Side-chain changes in an antibody against a DUF433 protein

Our target is a DUF433 domain-containing protein from Planctomycetia: MPTKTETQYHHLEPRPGSNYRQLFLKGRRIRAAVVDEAIHGPDPFTPEEFASEYQVPLEAVREALEYVAQNRPLIEQERDHEAARLRARGLGGPTQG

The starting antibody Fv, numbered sequentially along each chain, is: VH: QVQLVQSGAEVKKPGSSVKVSCKASGGFFGGHEFSWVRQAPGQGLEWMGWIDIELGITNYAQKFQGRVIITADESSNTAYMELNSLKSEDTAVYYCAKKAEIYYGGRFYFLHRTLGIWGQGTMVTVSS VL: DIVLTQTPLSLPVSLGDQASISCRSSQSLLSSSGNNYLHWYLQKPGQSPKLLIYKASNRYSGVPDRFSGSGSGTDFTLKISRVEAEDLGVYFCSQSLASQPPTFGAGTKLELK

The two are predicted to dock like this:
Amino acid sequence: MPTKTETQYHHLEPRPGSNYRQLFLKGRRIRAAVVDEAIHGPDPFTPEEFASEYQVPLEAVREALEYVAQNRPLIEQERDHEAARLRARGLGGPTQG
Amino acid sequence: QVQLVQSGAEVKKPGSSVKVSCKASGGFFGGHEFSWVRQAPGQGLEWMGWIDIELGITNYAQKFQGRVIITADESSNTAYMELNSLKSEDTAVYYCAKKAEIYYGGRFYFLHRTLGIWGQGTMVTVSS
Amino acid sequence: DIVLTQTPLSLPVSLGDQASISCRSSQSLLSSSGNNYLHWYLQKPGQSPKLLIYKASNRYSGVPDRFSGSGSGTDFTLKISRVEAEDLGVYFCSQSLASQPPTFGAGTKLELK
């Protein structure tokens, strides 16, 4: 299912060939959820630090955070799907190599 | 899990260049970044720079700006560090390293600029 | 660049001793998010460095609980409650404060006697 068009955000875009319906940072392979996790995770960046580290516009970071906040059900659903894929690869047990 | 295997020792003359490789093998997953750190004999550690393979972004320590080139080949999971205009002071063991991973809240996260997986090191000797 | 000063540079011990290593930073490593971006590594003879402690006080996976880190801002300490033979080597502190190049302390050699 399409979620939102990129015309609502100047720095985000869909990636139709990916495993994800969420938006990505424009021109990058960085999902909006990754930005959110980097800022709200156990080793947090500020938005400015993320922008500097990954060489993206600060406004792109702010758009990604707004997008995640407004699309939480999709973001959590895709997070759950990603966790299931990791368990299937054995990250809850021995690594396959 | 992931192992980093570096190219073998090299002996170089002043003014020449060296290119050290670092191949990631095993179950490599996230962490598209490779850092390069060197250690002169009997000395401490000195960060040289890093690359994000997916983004093709590099950052170099000021000391090495203009002399170091860090590149990568995604198809072979290999990062490279080339140091030009070698001097005797560049004699050192050169390490590649990847961000440390932690498991938190059911997911893996990377610690920024904190190195948890290191290659075995490559001795580069610069002498006339 | 942020300078990290370790003391002592050499620390002779007997097995079973408590050991304490200090790292002082030329500027605060406490980020706006409340984290101290100071880490500790051990380099055993002939080996590459291994991460022990991240963000001042968190033990990395597989590190024995006899290792502990403490401190905030500019002053940090690594303690080993009961030194074992496998703990011998050179200990480095390192900082990863954002917008700064990572830097390392000069090292503290933990050695017998």

All structures and binding effects here are model predictions, not experimental findings.

The first candidate combines heavy L55→G with light S33→D. Heavy L55, in CDR-H2, rests against target R28, while light S33, in CDR-L1, only grazes target P44. Predicted binding is weaker, and the model cannot place the antibody reliably. Losing the leucine's hydrophobic surface may hurt, as may adding an acid near an acidic stretch of the target, but we cannot separate the two.

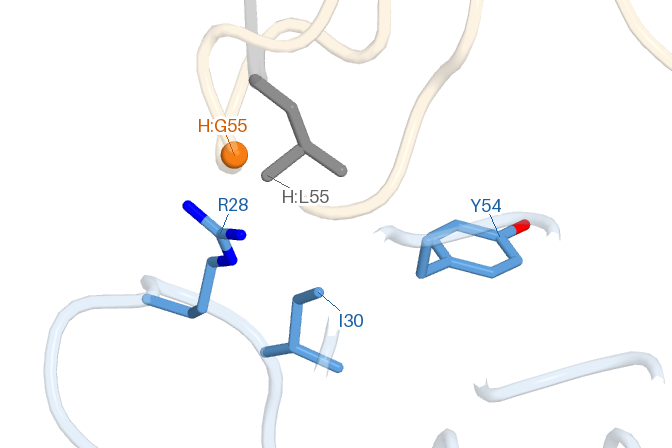
Heavy L55→G near target R28, I30 and Y54, with the old side chain gray, the new one orange and target residues blue. The close-ups each come from a single predicted structure, whose polar contacts are dashed; the text goes by what most predictions agree on, which may be fewer bonds.

Next comes heavy H112→Y, in CDR-H3. The histidine lies against target D43 and F45 and makes a backbone hydrogen bond to D43. This candidate ranks worse than the start, again without a dependable pose. Perhaps the larger ring does not fit where the histidine sits.

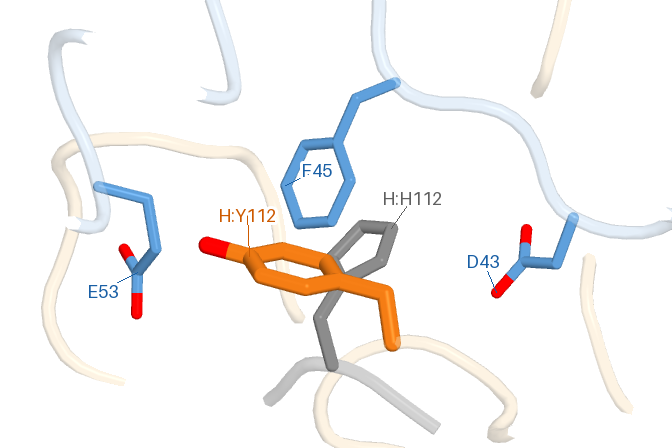
Heavy H112→Y with target D43, F45 and E53.

In the same loop we try heavy Y104→W, where the tyrosine leans on target P42. The candidate scores level with the start. The pose shifts and tryptophan covers target G41 as well as P42, but the wider ring brings no evident benefit.

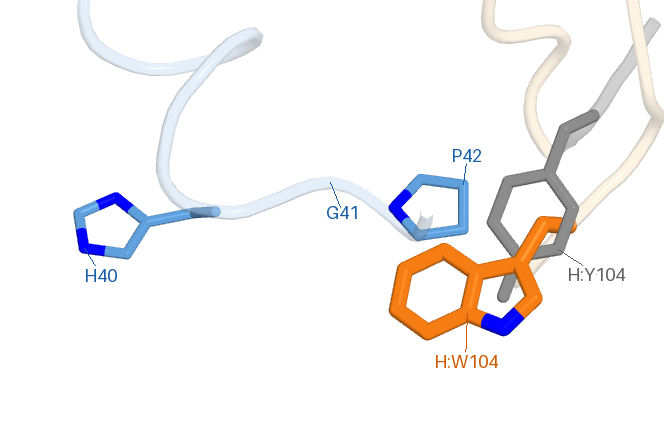
Heavy Y104→W with target H40, G41 and P42.

Heavy Y104→I replaces that same ring on target P42 with a branched aliphatic group. Predicted binding is about the same. Isoleucine still meets P42 in a shifted pose, so hydrophobic contact, aromatic or not, seems sufficient here. We keep the tyrosine.

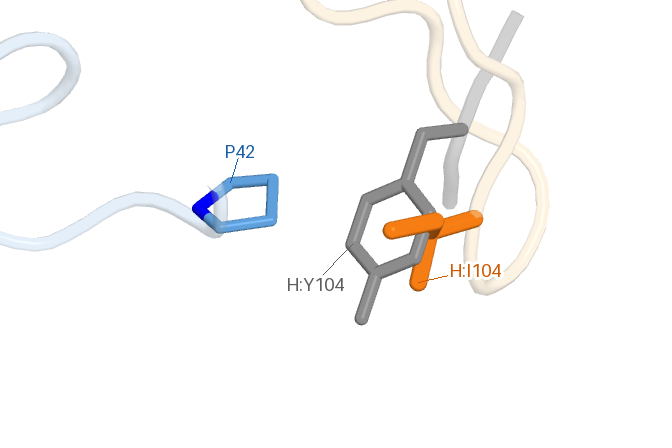
Heavy Y104→I with target P42.

Back in CDR-H2, heavy I57→V shortens a side chain that touches target Q55. The model finds this candidate more likely to bind, and it becomes the best design so far. The pose shifts, bringing valine against target Y54. Heavy W50 also reaches Y54, heavy F28 meets target L91, and heavy I53 gains a backbone hydrogen bond to target R29, though heavy E54 loses touch with R29. The smaller residue probably lets the loop settle differently.

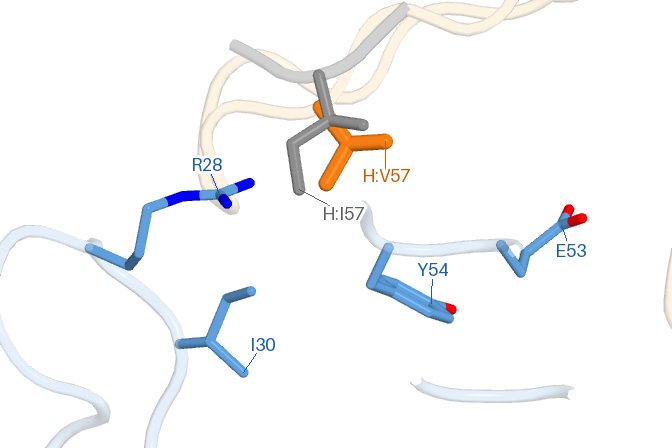
Heavy I57→V with target R28, I30, E53 and Y54, the old binder laid onto the new pose.

On that background we make heavy L55→I, F108→Q and L111→I, plus light Y37→L. Heavy L55 now sits against target I30, V34 and Y54, and heavy F108 against target G93, P94 and T95. Heavy L111 touches target D43, to which light Y37 hydrogen-bonds. The result is a poorer predicted binder. The pose moves, heavy I55 trades V34 for target R28, and heavy Q108 leaves its patch. Heavy I111 and light L37 hardly reach D43, and CDR-H2 loses backbone hydrogen bonds to target R28 and R29. Any of these losses could contribute.

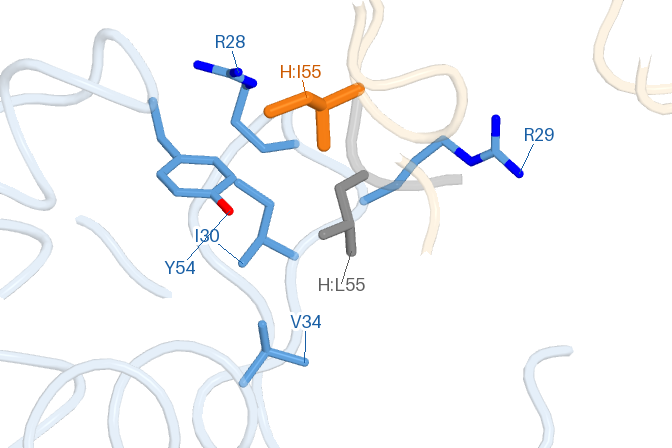
Heavy L55→I with target R28, R29, I30, V34 and Y54.

Heavy T58→K changes a CDR-H2 residue with a backbone hydrogen bond to target Q55. It ranks alongside the best design so far and is not adopted. Lysine finds no lasting partner, and some nearby hydrophobic contacts slip, including heavy W50 with target Y54. The contacts do not explain why this costs so little.

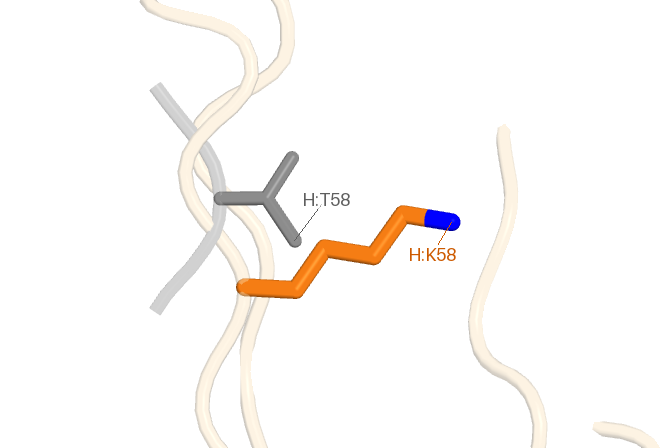
Heavy T58→K, with no target residue close enough to be drawn.

In CDR-H1, heavy F28→T removes a ring lying against target L86 and L91. Predicted binding holds steady, and we set the change aside. Threonine retains L91, heavy E54 gains a salt bridge to target R31, and heavy N59 loses a hydrogen bond to the target's E53 backbone. The ring appears dispensable.

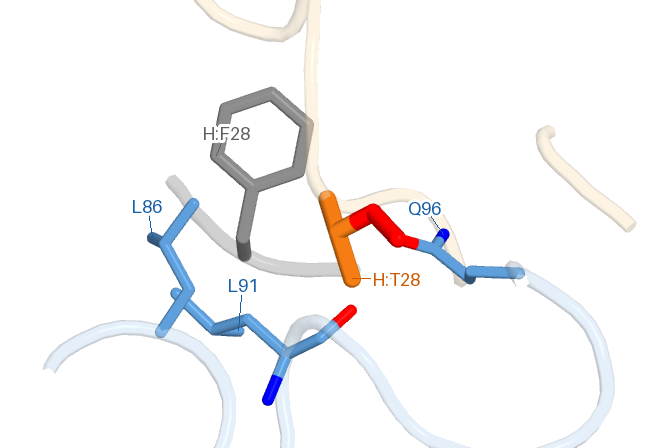
Heavy F28→T with target L86, L91 and Q96.

Now heavy F28→T and T58→K return together, joined by heavy F110→P and light Y37→R. The first two replace the residues at target L86, L91 and Q55 that we just saw. Heavy F110 only brushes target D43, while light Y37 hydrogen-bonds to it. This candidate scores above the best design so far, and all four changes go forward. Light R37 forms a salt bridge with D43, heavy K58 keeps the backbone bond to Q55, and heavy T28 and P110 make little contact. The new charge pair is a plausible cause, since the first two changes were neutral alone, but proline stiffening CDR-H3, or the combination itself, could also matter.

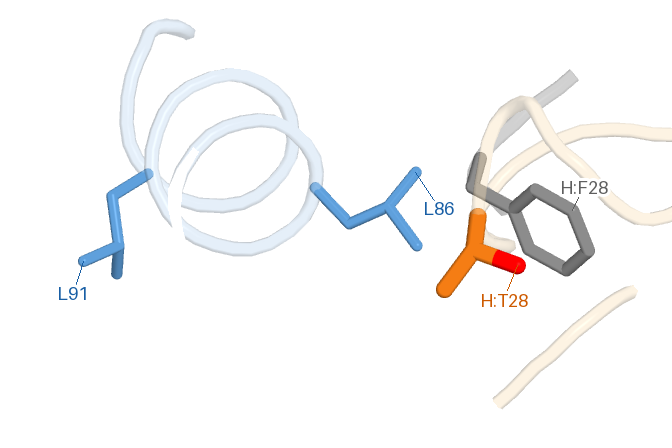
Heavy F28→T with target L86 and L91.

We then pair heavy L111→S with light A98→P. The leucine lies against target D43, and the alanine, in CDR-L3, against target E49. By the model, the candidate is less likely to bind. Serine hydrogen-bonds to D43 and proline adds target F45, but heavy G56 loses its backbone bond to target R28. The new hydrogen bond may not repay the loss of leucine's bulk, or proline may strain its loop.

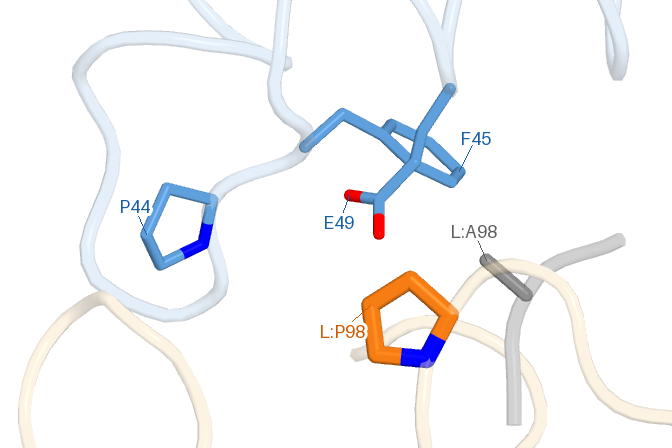
Light A98→P with target P44, F45 and E49.

Heavy G56→D puts a side chain on the glycine that bonds through its backbone to target R28. The ranking is essentially unchanged, and glycine stays. Aspartate only skims target R28 and R29, and the backbone bond goes. An acid near arginines does not necessarily form a salt bridge.

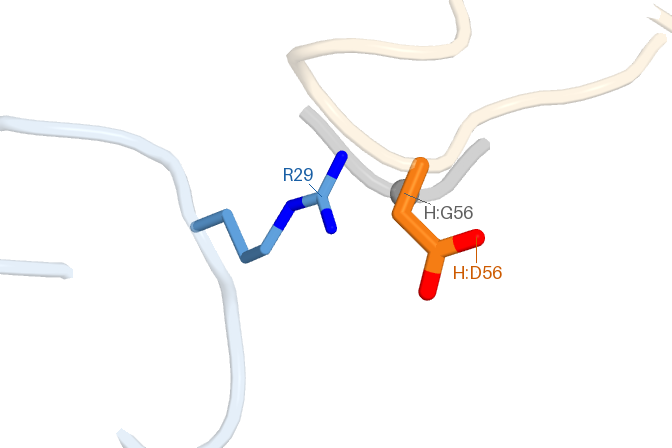
Heavy G56→D with target R29.

The next candidate carries heavy L55→I and R113→S with light S32→P and S33→R. Heavy L55 has a backbone bond to target R28 and touches target I30 and Y54, while heavy R113 forms a salt bridge with target E53. The light serines are on the fringe, S32 near target T46 and E49 and S33 near target P44. It scores below the best design so far. The light chain gains contact, with P32 against T46 and E49 and R33 hydrogen-bonding to the target backbone at I39 and F45. But heavy I55 keeps only I30, the E53 salt bridge disappears, and heavy G56 and K58 lose their backbone bonds. The heavy-chain losses likely outweigh those gains.

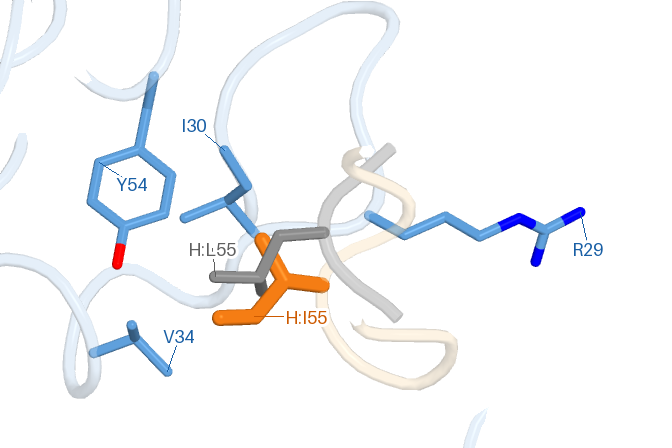
Heavy L55→I with target R29, I30, V34 and Y54.

Heavy I53→V and I102→V trim two isoleucines, the first with a backbone bond to target R29, the second touching target P42. The candidate is neither a better nor a poorer predicted binder, so we keep both isoleucines. Heavy V53 loses steady contact and V102 scarcely reaches P42, while light K55 settles against target D43. Neither lost contact seems critical.

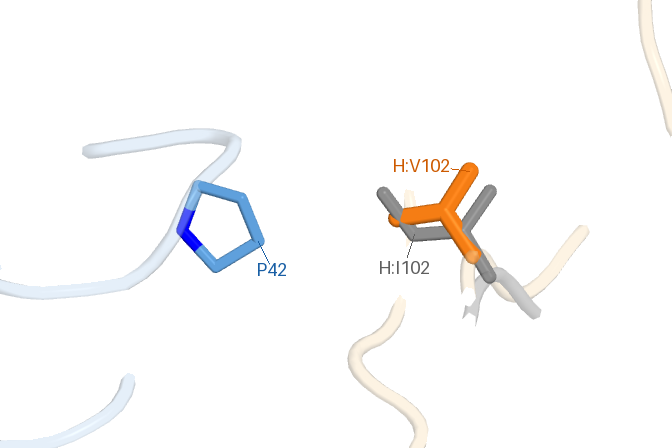
Heavy I102→V with target P42.

Heavy W50→Y and L55→Y both alter CDR-H2. The tryptophan touches target Y54, and the leucine touches target I30 and Y54 while bonding to target R28. Predicted binding is stronger, making this the best design so far. Heavy Y55 keeps the backbone bond and spreads across target R29, I30, V34 and Y54, and heavy E54 regains R29. Heavy Y50 has no persistent target contact. The broad ring at 55 probably fills this largely hydrophobic patch better, although the smaller residue at 50 may help make room.

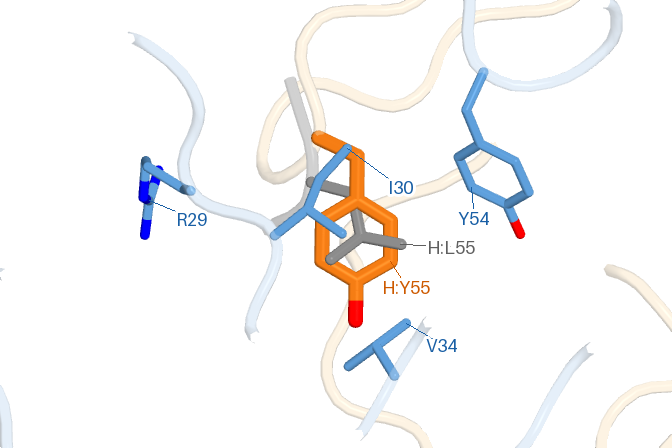
Heavy L55→Y with target R29, I30, V34 and Y54.

From there we try heavy K58→T, Y103→E, F108→T and R113→Y. Heavy K58 bonds to target Q55, heavy Y103 and F108 lie against target P94, with F108 also on target G93, and heavy R113 pairs with target E53. This one ranks worse. Heavy T58 keeps its backbone bond, but the polar E103 and T108 disengage, and Y113 offers E53 a hydrogen bond without a charge. Light K55 also loses its salt bridge to target D43. Lost ring contacts and lost charge pairs are both reasonable explanations.

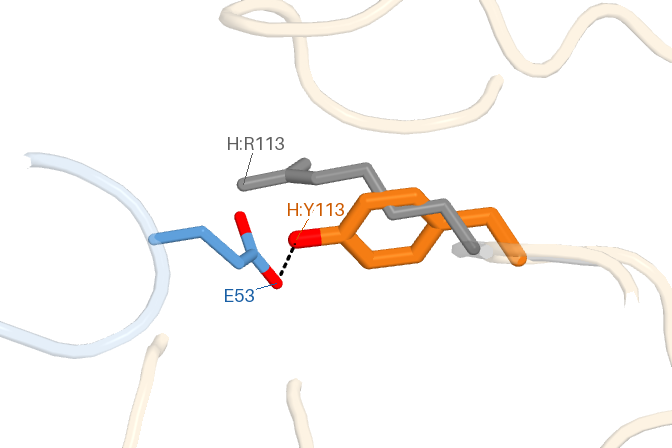
Heavy R113→Y with target E53.

Another candidate makes heavy V57→T, K58→S, Y103→F and F108→Y. The old residues meet target Y54, Q55, P94, and G93 with P94, respectively. It is a poorer predicted binder. Nearly all those contacts survive, except that heavy Y108 no longer reaches P94. A hydroxyl at heavy 57 or 108 may suit a nonpolar contact badly, but the contacts give no clear answer.

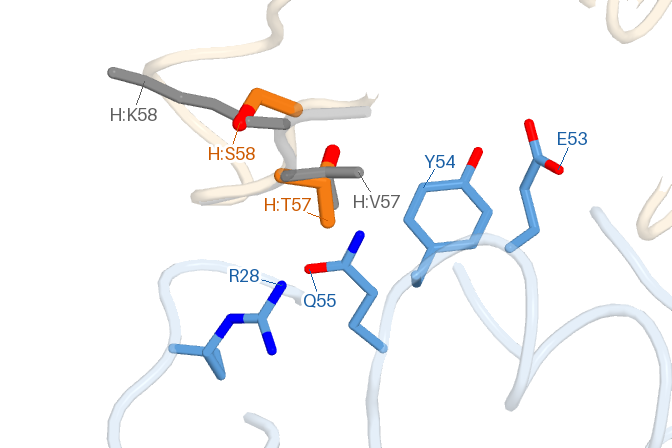
Heavy V57→T and K58→S with target R28, E53, Y54 and Q55.

In CDR-L2, light K55→Y replaces a lysine that lies against target D43, forms a salt bridge with it and hydrogen-bonds to the target's P42 backbone. Predicted binding weakens. Tyrosine still touches and hydrogen-bonds to D43, but the charge pair and the P42 bond are gone. Since this change stands alone, it suggests that a neutral donor is an inadequate substitute here.

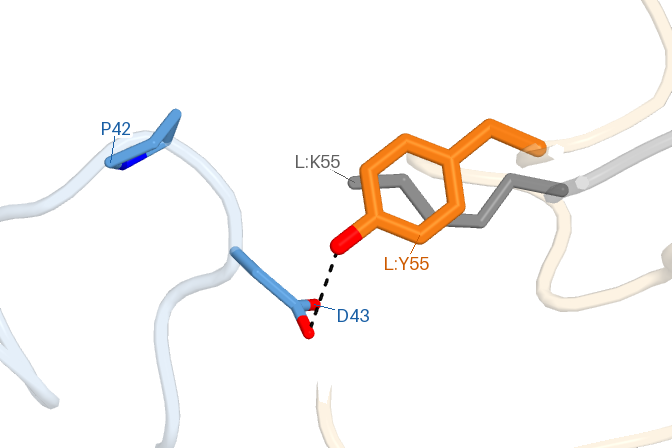
Light K55→Y with target P42 and D43.

The overall best is therefore the candidate that introduced heavy W50→Y and L55→Y, which also carries heavy F28→T, I57→V, T58→K and F110→P and light Y37→R. It ranks far better than the start, with a confidently predicted interface.

Its sequence is: VH: QVQLVQSGAEVKKPGSSVKVSCKASGGTFGGHEFSWVRQAPGQGLEWMGYIDIEYGVKNYAQKFQGRVIITADESSNTAYMELNSLKSEDTAVYYCAKKAEIYYGGRFYPLHRTLGIWGQGTMVTVSS VL: DIVLTQTPLSLPVSLGDQASISCRSSQSLLSSSGNNRLHWYLQKPGQSPKLLIYKASNRYSGVPDRFSGSGSGTDFTLKISRVEAEDLGVYFCSQSLASQPPTFGAGTKLELK

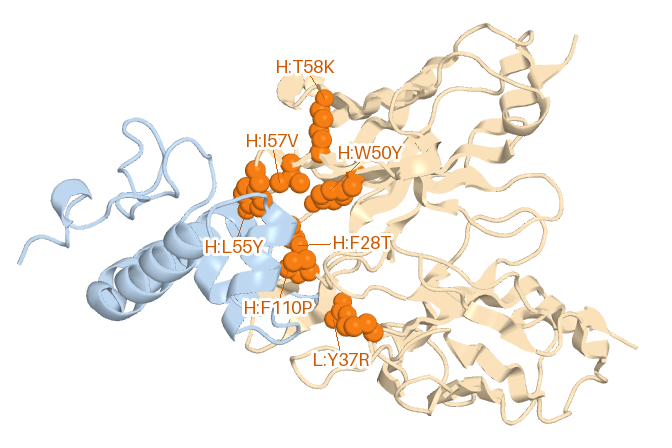
The final complex, target pale blue and binder pale orange, with side chains that differ from the start as orange spheres.

So what does this target want? The predictions favor positive charge facing its acids: light K55 and R37 at target D43, and heavy R113 at target E53. The case is clearest for K55, which was changed alone. Beside D43, they favor keeping heavy H112 and, less certainly, heavy L111.

At the target's I30, V34 and Y54 patch, they favor a broad aromatic at heavy 55, as tested together with heavy Y50, and a compact valine at heavy 57. The backbone of CDR-H2 bonds to target R28 and Q55. Rings at heavy 103 and 108 cover target P94, while heavy 104 accepts varied hydrophobic side chains against target P42.

The predictions argue against tyrosine at heavy 112 or light 55. On the weaker evidence of combined changes, they also discourage glycine or isoleucine at heavy 55, removing the charge at heavy 113, and polar replacements for the hydrophobic residues of CDR-H3. Extra contacts at the edge are not expected to make up for losing these central ones.